The target is a bacterial DUF5615 domain-containing protein.

Target sequence: MKFLLDAQLPKKLSLFLNYKGHDSIHTLDLPNKNKSKDSELNSLSIKEQRVLVSKDMDFVESILVSSKPYKLLYINTGNINNSQLEELFVNNLENIIVFFKDNRFVELTSENIILHG

Starting binder sequence: DDDDVDDEDDDEDVQRIIRTIARSLLKLRITVIGKNKKRAIRRHFRILKVYIRMLARKALAGLDYLSDEKKERYGRYIARRLKKIVLPVLRKRQ

Predicted structure:
Amino acid sequence: MKFLLDAQLPKKLSLFLNYKGHDSIHTLDLPNKNKSKDSELNSLSIKEQRVLVSKDMDFVESILVSSKPYKLLYINTGNINNSQLEELFVNNLENIIVFFKDNRFVELTSENIILHG
Amino acid sequence: DDDDVDDEDDDEDVQRIIRTIARSLLKLRITVIGKNKKRAIRRHFRILKVYIRMLARKALAGLDYLSDEKKERYGRYIARRLKKIVLPVLRKRQ
């Protein structure tokens, strides 16, 4: 599966996805790095069919109103550290991949996976 | 007082914004997986109320014929209308 991680997410998650055989890029590896505009990330997600992974509620608005990006994994975990986020993401990744077969918008919280559908 | 409410009701852009946003919001369904599902559903609806207010404000931002005061008043009206249209339907589905 192909992924695009927003700049606010740890690069370690992108490296983990590549280690597991997925095609993941991180926004910090793009030319504009952390200054990449939301429209640029949405366009890249659509063009390359990448699931966008982000904490930013602006992408929730975009997928609901404008049907962009291609697919969205919304990280809504509240105030947890990067190590906790990495563990949560790793523990839920296989289920999340399965859920993206029939869903375009999946949300990950500290206690739940929410399928928006 | 009542005349001000009629201004919002008669604005074609306001009615289009309500219809467009309501249509999108009424398509929402969620499936919650994990523990504490009732708490997750309650949090979802609290966040949705905030999101409705944000959508109303953003939709009005491009209407240059409205003063800042009217944008705020129209935004409250739109959000109130959307909550009355959308929330009862979505709550019943859950």

All structures and binding outcomes here are computer predictions, not measurements.

## Mutant 1

How does V32K+I33K+Y51R compare with the starting binder, our baseline? The calculation disfavors it. In the baseline, the binder's strand rests V32 against target N112 and I33 against target F99, I113 and L115, while Y51 in its second helix meets target M57, E61 and L64. The mutant cannot be placed reliably on the target. Positive charges probably suit these largely nonpolar surfaces poorly, though no single substitution can be blamed.

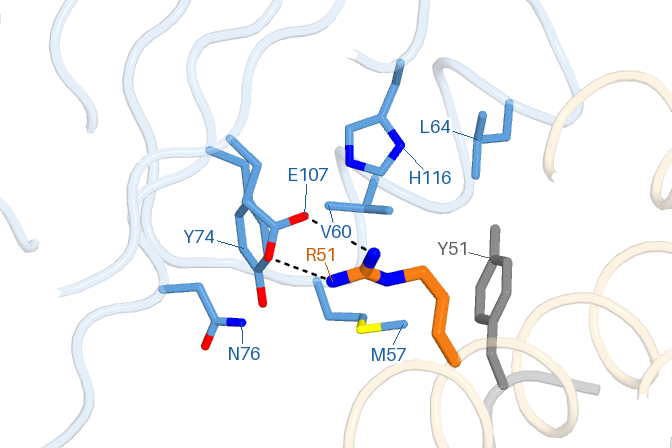
Y51R with target M57, V60, L64 and their neighbors, showing the old side chain in gray, the new in orange and target residues in blue. Only one of the repeated predictions is pictured each time, with dashes for its possible hydrogen bonds; the text goes by what most predictions agree on, which may be fewer bonds.

## Mutant 2

What does I47M do in the binder's second helix? It is strongly favored and becomes the baseline. Isoleucine only grazes target M57 and N76, and methionine only grazes M57, so the local contacts explain little. Elsewhere, binder S24, L25 and Y51 gain packing against target V65, L64 and V60, respectively. The flexible, unbranched methionine may let both binder helices settle against the target.

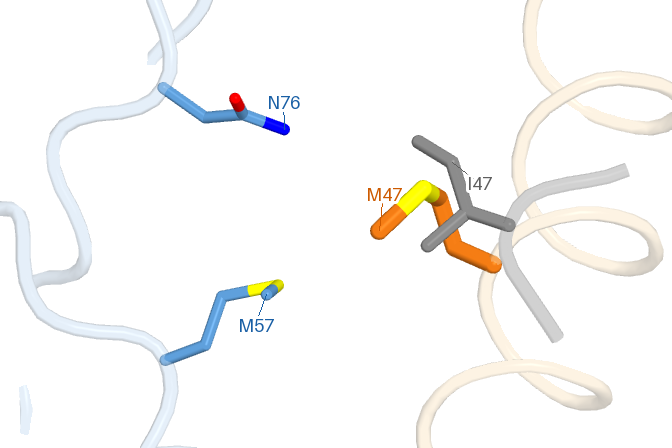
I47M beside target M57 and N76.

## Mutant 3

How does R43K+H44S+L55Y fare in the same helix? It is strongly disfavored. Binder position 43 loses its hydrogen bond to target N76, and position 44 trades a faint contact with target H116 for one with I114. Y55 adds target L64 to leucine's contacts with E61 and V65, but binder S24, L25 and I30 all lose packing. The larger ring may crowd the interface, although its effect is not isolated.

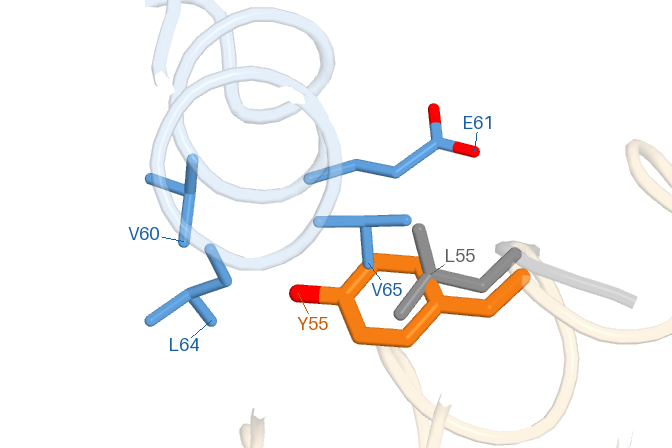
L55Y with target V60, E61, L64 and V65.

## Mutant 4

Does S24K, in the binder's first helix, make a difference? The calculation is essentially indifferent, and the baseline stays. Lysine keeps serine's contact with target V65 and adds a hydrogen bond to its backbone, while binder L25 loses its packing against target L64. The gain and loss may offset each other.

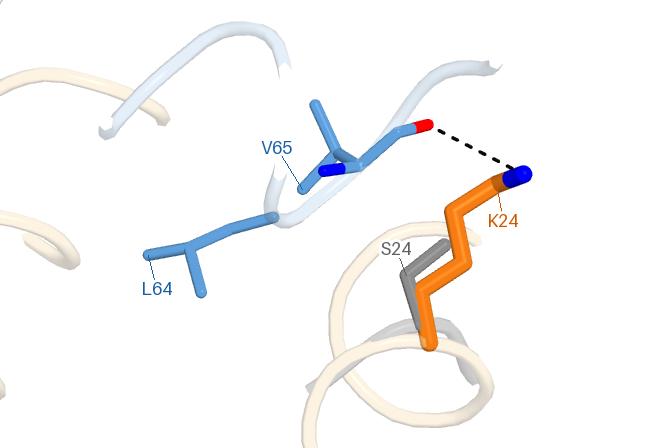
S24K near target L64 and V65.

## Mutant 5

What about R29N, in the loop before the binder's strand? It comes out about level and is not kept. Both residues make a backbone hydrogen bond with target G117, an interaction that needs no particular side chain.

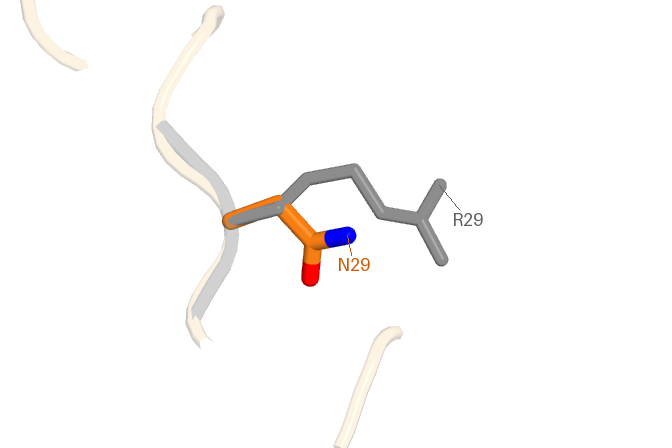
R29N, with no target residue close enough to be drawn.

## Mutant 6

Where does K35A+R39Y+H44W rank? It roughly ties with the baseline, which stays. Binder loop position 35 keeps its backbone hydrogen bond to target N112. In the second helix, W44 replaces a glancing contact with packing against target I114 and H116 and a hydrogen bond to H116, but Y39 gives up the salt bridge to target E111. Added packing may compensate for the lost charge pair.

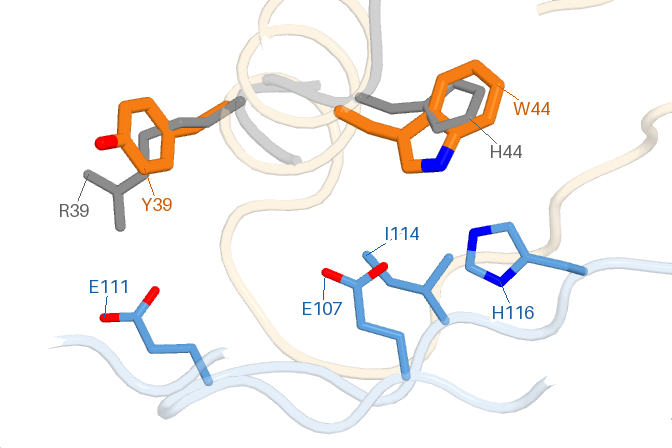
H44W and R39Y with target E107, E111, I114 and H116.

## Mutant 7

What happens with L25M in the binder's first helix? The calculation disfavors it. Leucine lies against target L64, whereas methionine finds no lasting partner. The branched shape may fit better here, but the missing contact is an incomplete explanation, since S24K also loses it without a net penalty.

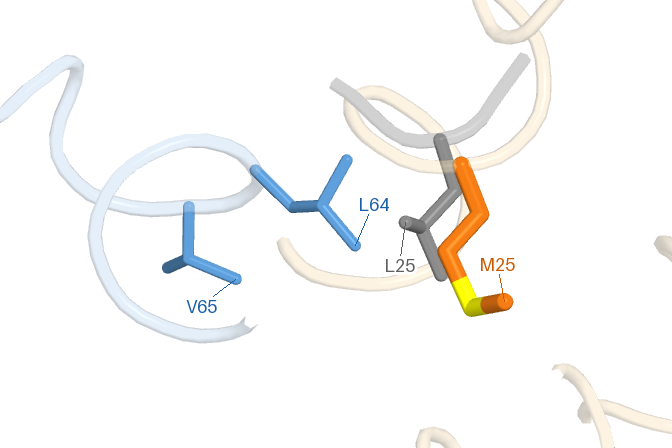
L25M near target L64 and V65.

## Mutant 8

How does the binder loop substitution L28F compare? It is disfavored. Phenylalanine retains leucine's contact with target L64 and also reaches target H116, so lost contacts do not explain the result. The ring may be too bulky to sit comfortably between them.

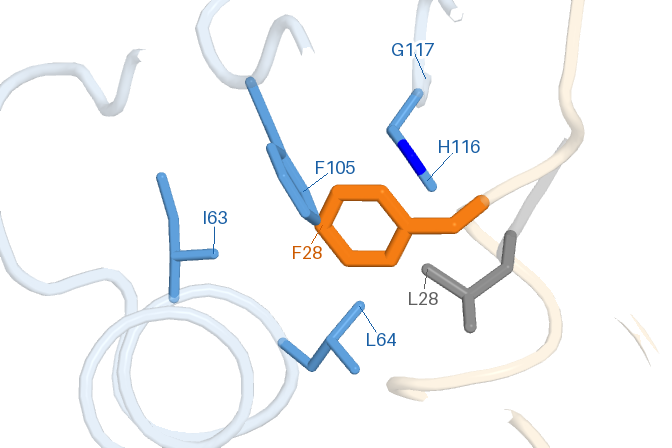
L28F with target I63, L64, F105, H116 and G117.

## Mutant 9

What comes of S24K+L55A? The calculation favors the pair, and both join I47M in the baseline. In the second helix, A55 still touches target E61 and V65, while K24 exchanges packing against target V65 for a hydrogen bond to S67. Binder I21, K35 and M54 gain contacts with target V65, E111 and D58, respectively, as binder L25 loses its packing and R43 its hydrogen bond. Since S24K alone changes little, the smaller side chain at 55 probably helps, perhaps in concert with K24.

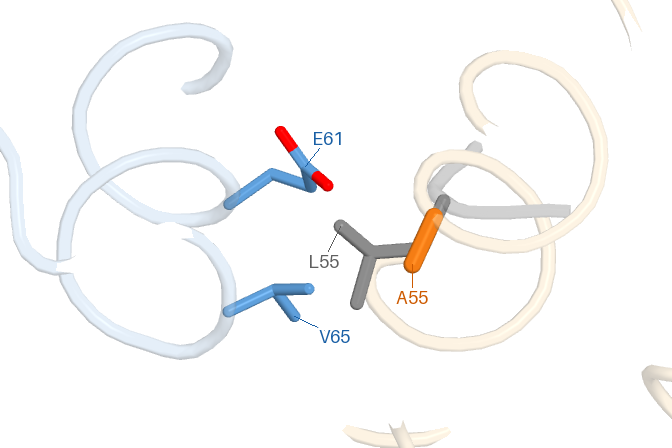
L55A beside target E61 and V65.

## Mutant 10

How does the binder's second helix take H44F+M54Q? This mutant is heavily disfavored. F44 packs against target H116, which histidine only brushes. Q54 keeps contact with target E61, but replaces methionine's packing against target M57 and D58 with a hydrogen bond to D58. A polar amide may be a poor exchange for that nonpolar contact, though F44 could also contribute.

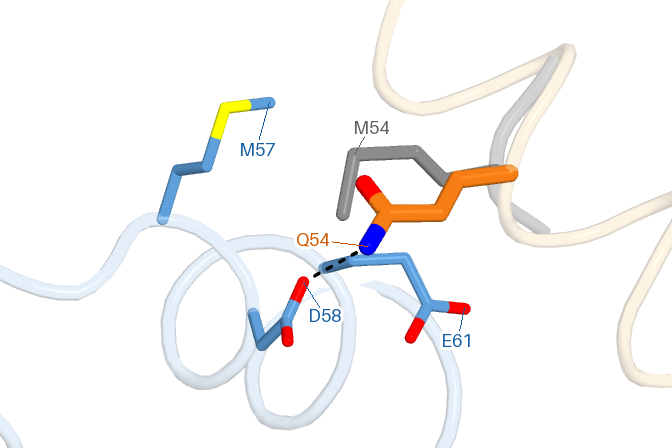
M54Q with target M57, D58 and E61.

## Mutant 11

What is the effect of I21F+T31V? The calculation strongly disfavors it. Position 21, in the binder's first helix, still meets target V65, and strand position 31 keeps its packing and backbone hydrogen bond with target L115. These contacts do not account for the drop, which could come from the added bulk, the missing hydroxyl or both.

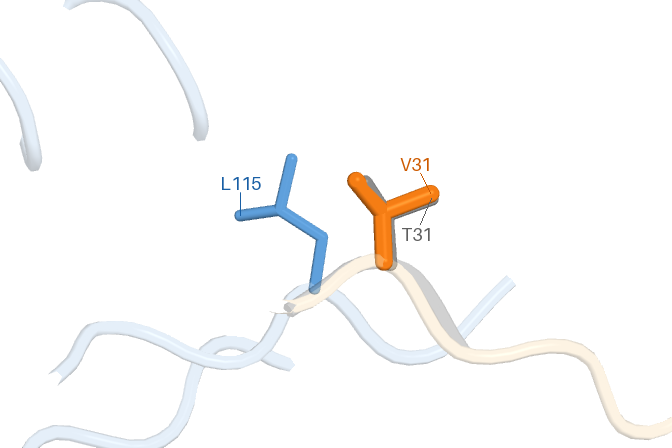
T31V beside target L115.

## Mutant 12

Where does G34N+R43L land? It is strongly disfavored. In the baseline, binder loop residue G34 lightly touches target E111 and N112, and helical R43 grazes target N76. The mutant has no dependable bound arrangement. Glycine may allow a turn after the strand that asparagine disturbs, but R43L could matter too.

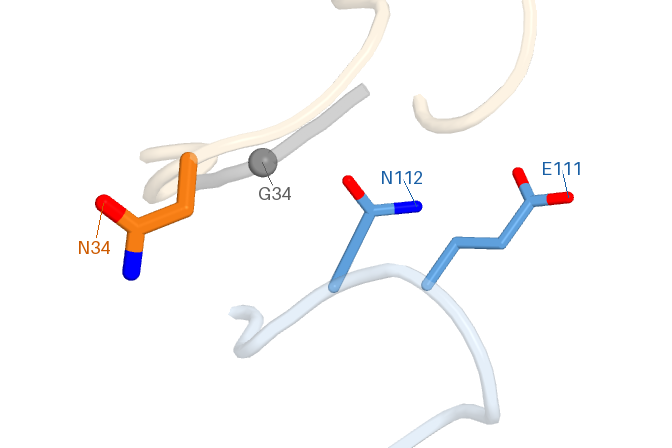
G34N near target E111 and N112.

## Mutant 13

How does N36V+Y51E fare? It is disfavored by a wide margin. Valine in the binder loop cannot make asparagine's hydrogen bond to target E111. Binder E51 keeps tyrosine's contacts with target V60 and L64, adding packing and a backbone hydrogen bond with target E61. Placing a negative charge beside nonpolar residues and another glutamate may be costly, as may the lost loop bond.

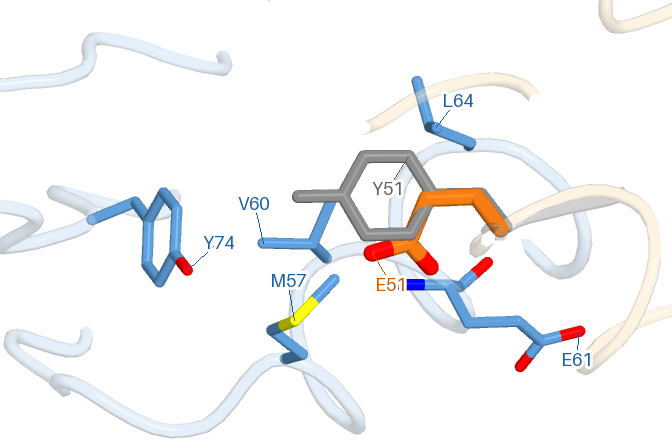
Y51E with target M57, V60, E61, L64 and Y74.

## Mutant 14

What follows from R29Y+R43Y+Y51L? The calculation strongly disfavors the combination. The binder shifts, and none of the new residues holds a steady contact. Gone are the loop's backbone bond to target G117, the second helix's light touch on target N76, and position 51's packing against target V60 and L64. Binder I21 also leaves target V65. With the whole binder displaced, this says little about leucine at 51 alone.

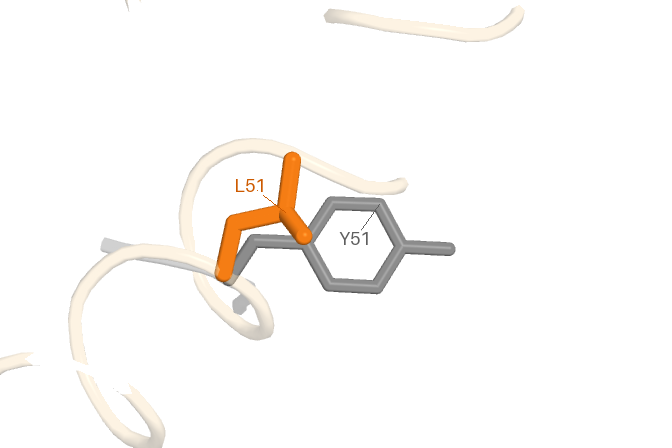
Y51L with the old binder overlaid on the new pose and no target residue close enough to be drawn.

## Mutant 15

How does L28S+K35M+Y51V compare? It is favored, and all three substitutions enter the baseline. In the binder's loops, S28 only skims target L64, where leucine packs, and M35 keeps the backbone bond to target N112 but loses the one to E111. V51 contacts target E61 and L64 instead of V60 and L64. Binder L25, M47 and V50 gain packing against target L64, V60 and M57, respectively. Smaller side chains may let these neighbors approach, but the credit belongs to the set.

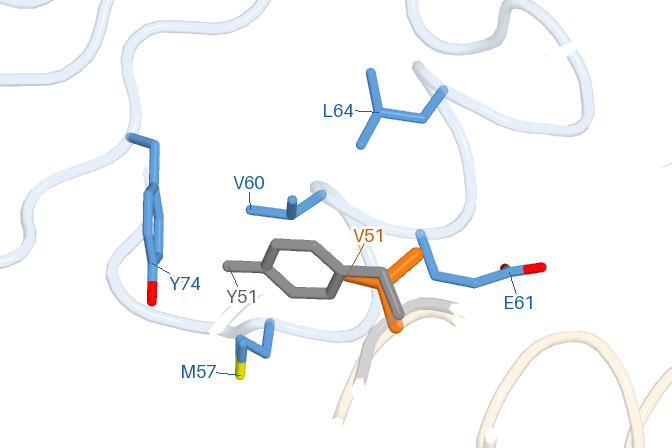
Y51V with target M57, V60, E61, L64 and Y74.

## Mutant 16

What does L25R+A40S do? It is strongly disfavored. Binder R25 still lies against target L64, but brings a charge to a nonpolar contact. In the second helix, S40 turns alanine's faint contact with target N112 into a hydrogen bond, while the backbone of binder I33 loses its own bond to N112. Either change could contribute.

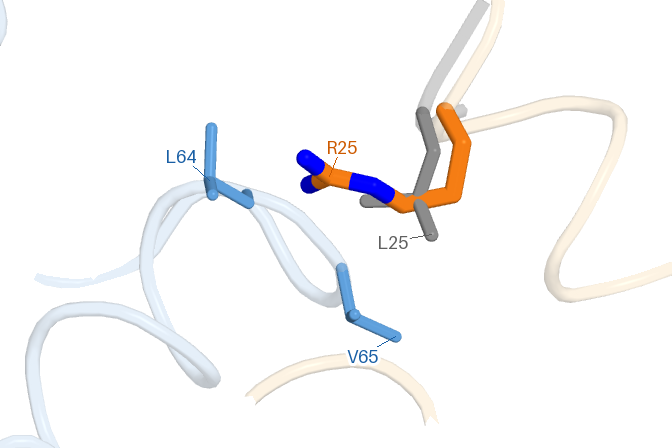
L25R near target L64 and V65.

## What the target wants

The best design carries S24K+L28S+K35M+I47M+Y51V+L55A, and the calculation strongly favors it over the start.

Its sequence is: DDDDVDDEDDDEDVQRIIRTIARKLLKSRITVIGMNKKRAIRRHFRMLKVVIRMAARKALAGLDYLSDEKKERYGRYIARRLKKIVLPVLRKRQ

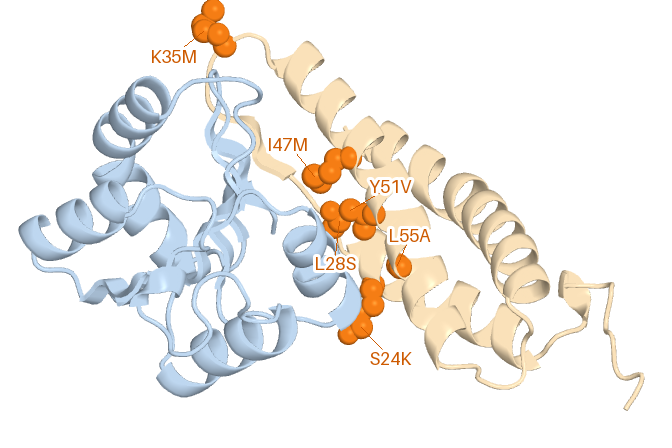
The final complex, with the target in pale blue, the binder in pale orange and side chains that differ from the start as orange spheres.

The predictions favor a binder strand that pairs with the target's terminal strand. Binder positions 29, 31 and 33 make backbone hydrogen bonds with target G117, L115 and I113, and nonpolar I30, V32 and I33 supply packing. Nearby, the binder's polar N36 and positive R39 engage target E111. The favored designs all retain binder T31 and G34.

Against the target helix spanning M57 to V65, the predictions favor mostly nonpolar binder side chains of modest bulk: isoleucine at 21, leucine at 25, methionine at 47 and 54, valine at 50 and 51, and alanine at 55. Binder K24 rests against target V65, and binder K58 forms a salt bridge with target E61. Methionine at 47 has the clearest individual support.

The calculation disfavors methionine at binder position 25 and phenylalanine at 28. Combined substitutions suggest, less firmly, avoiding charges at 25, 32, 33 and 51, aromatic rings at 21 and 55, and glutamine at 54. An extra contact does not by itself improve predicted binding, and every favored mutant here also gains packing away from the substituted positions.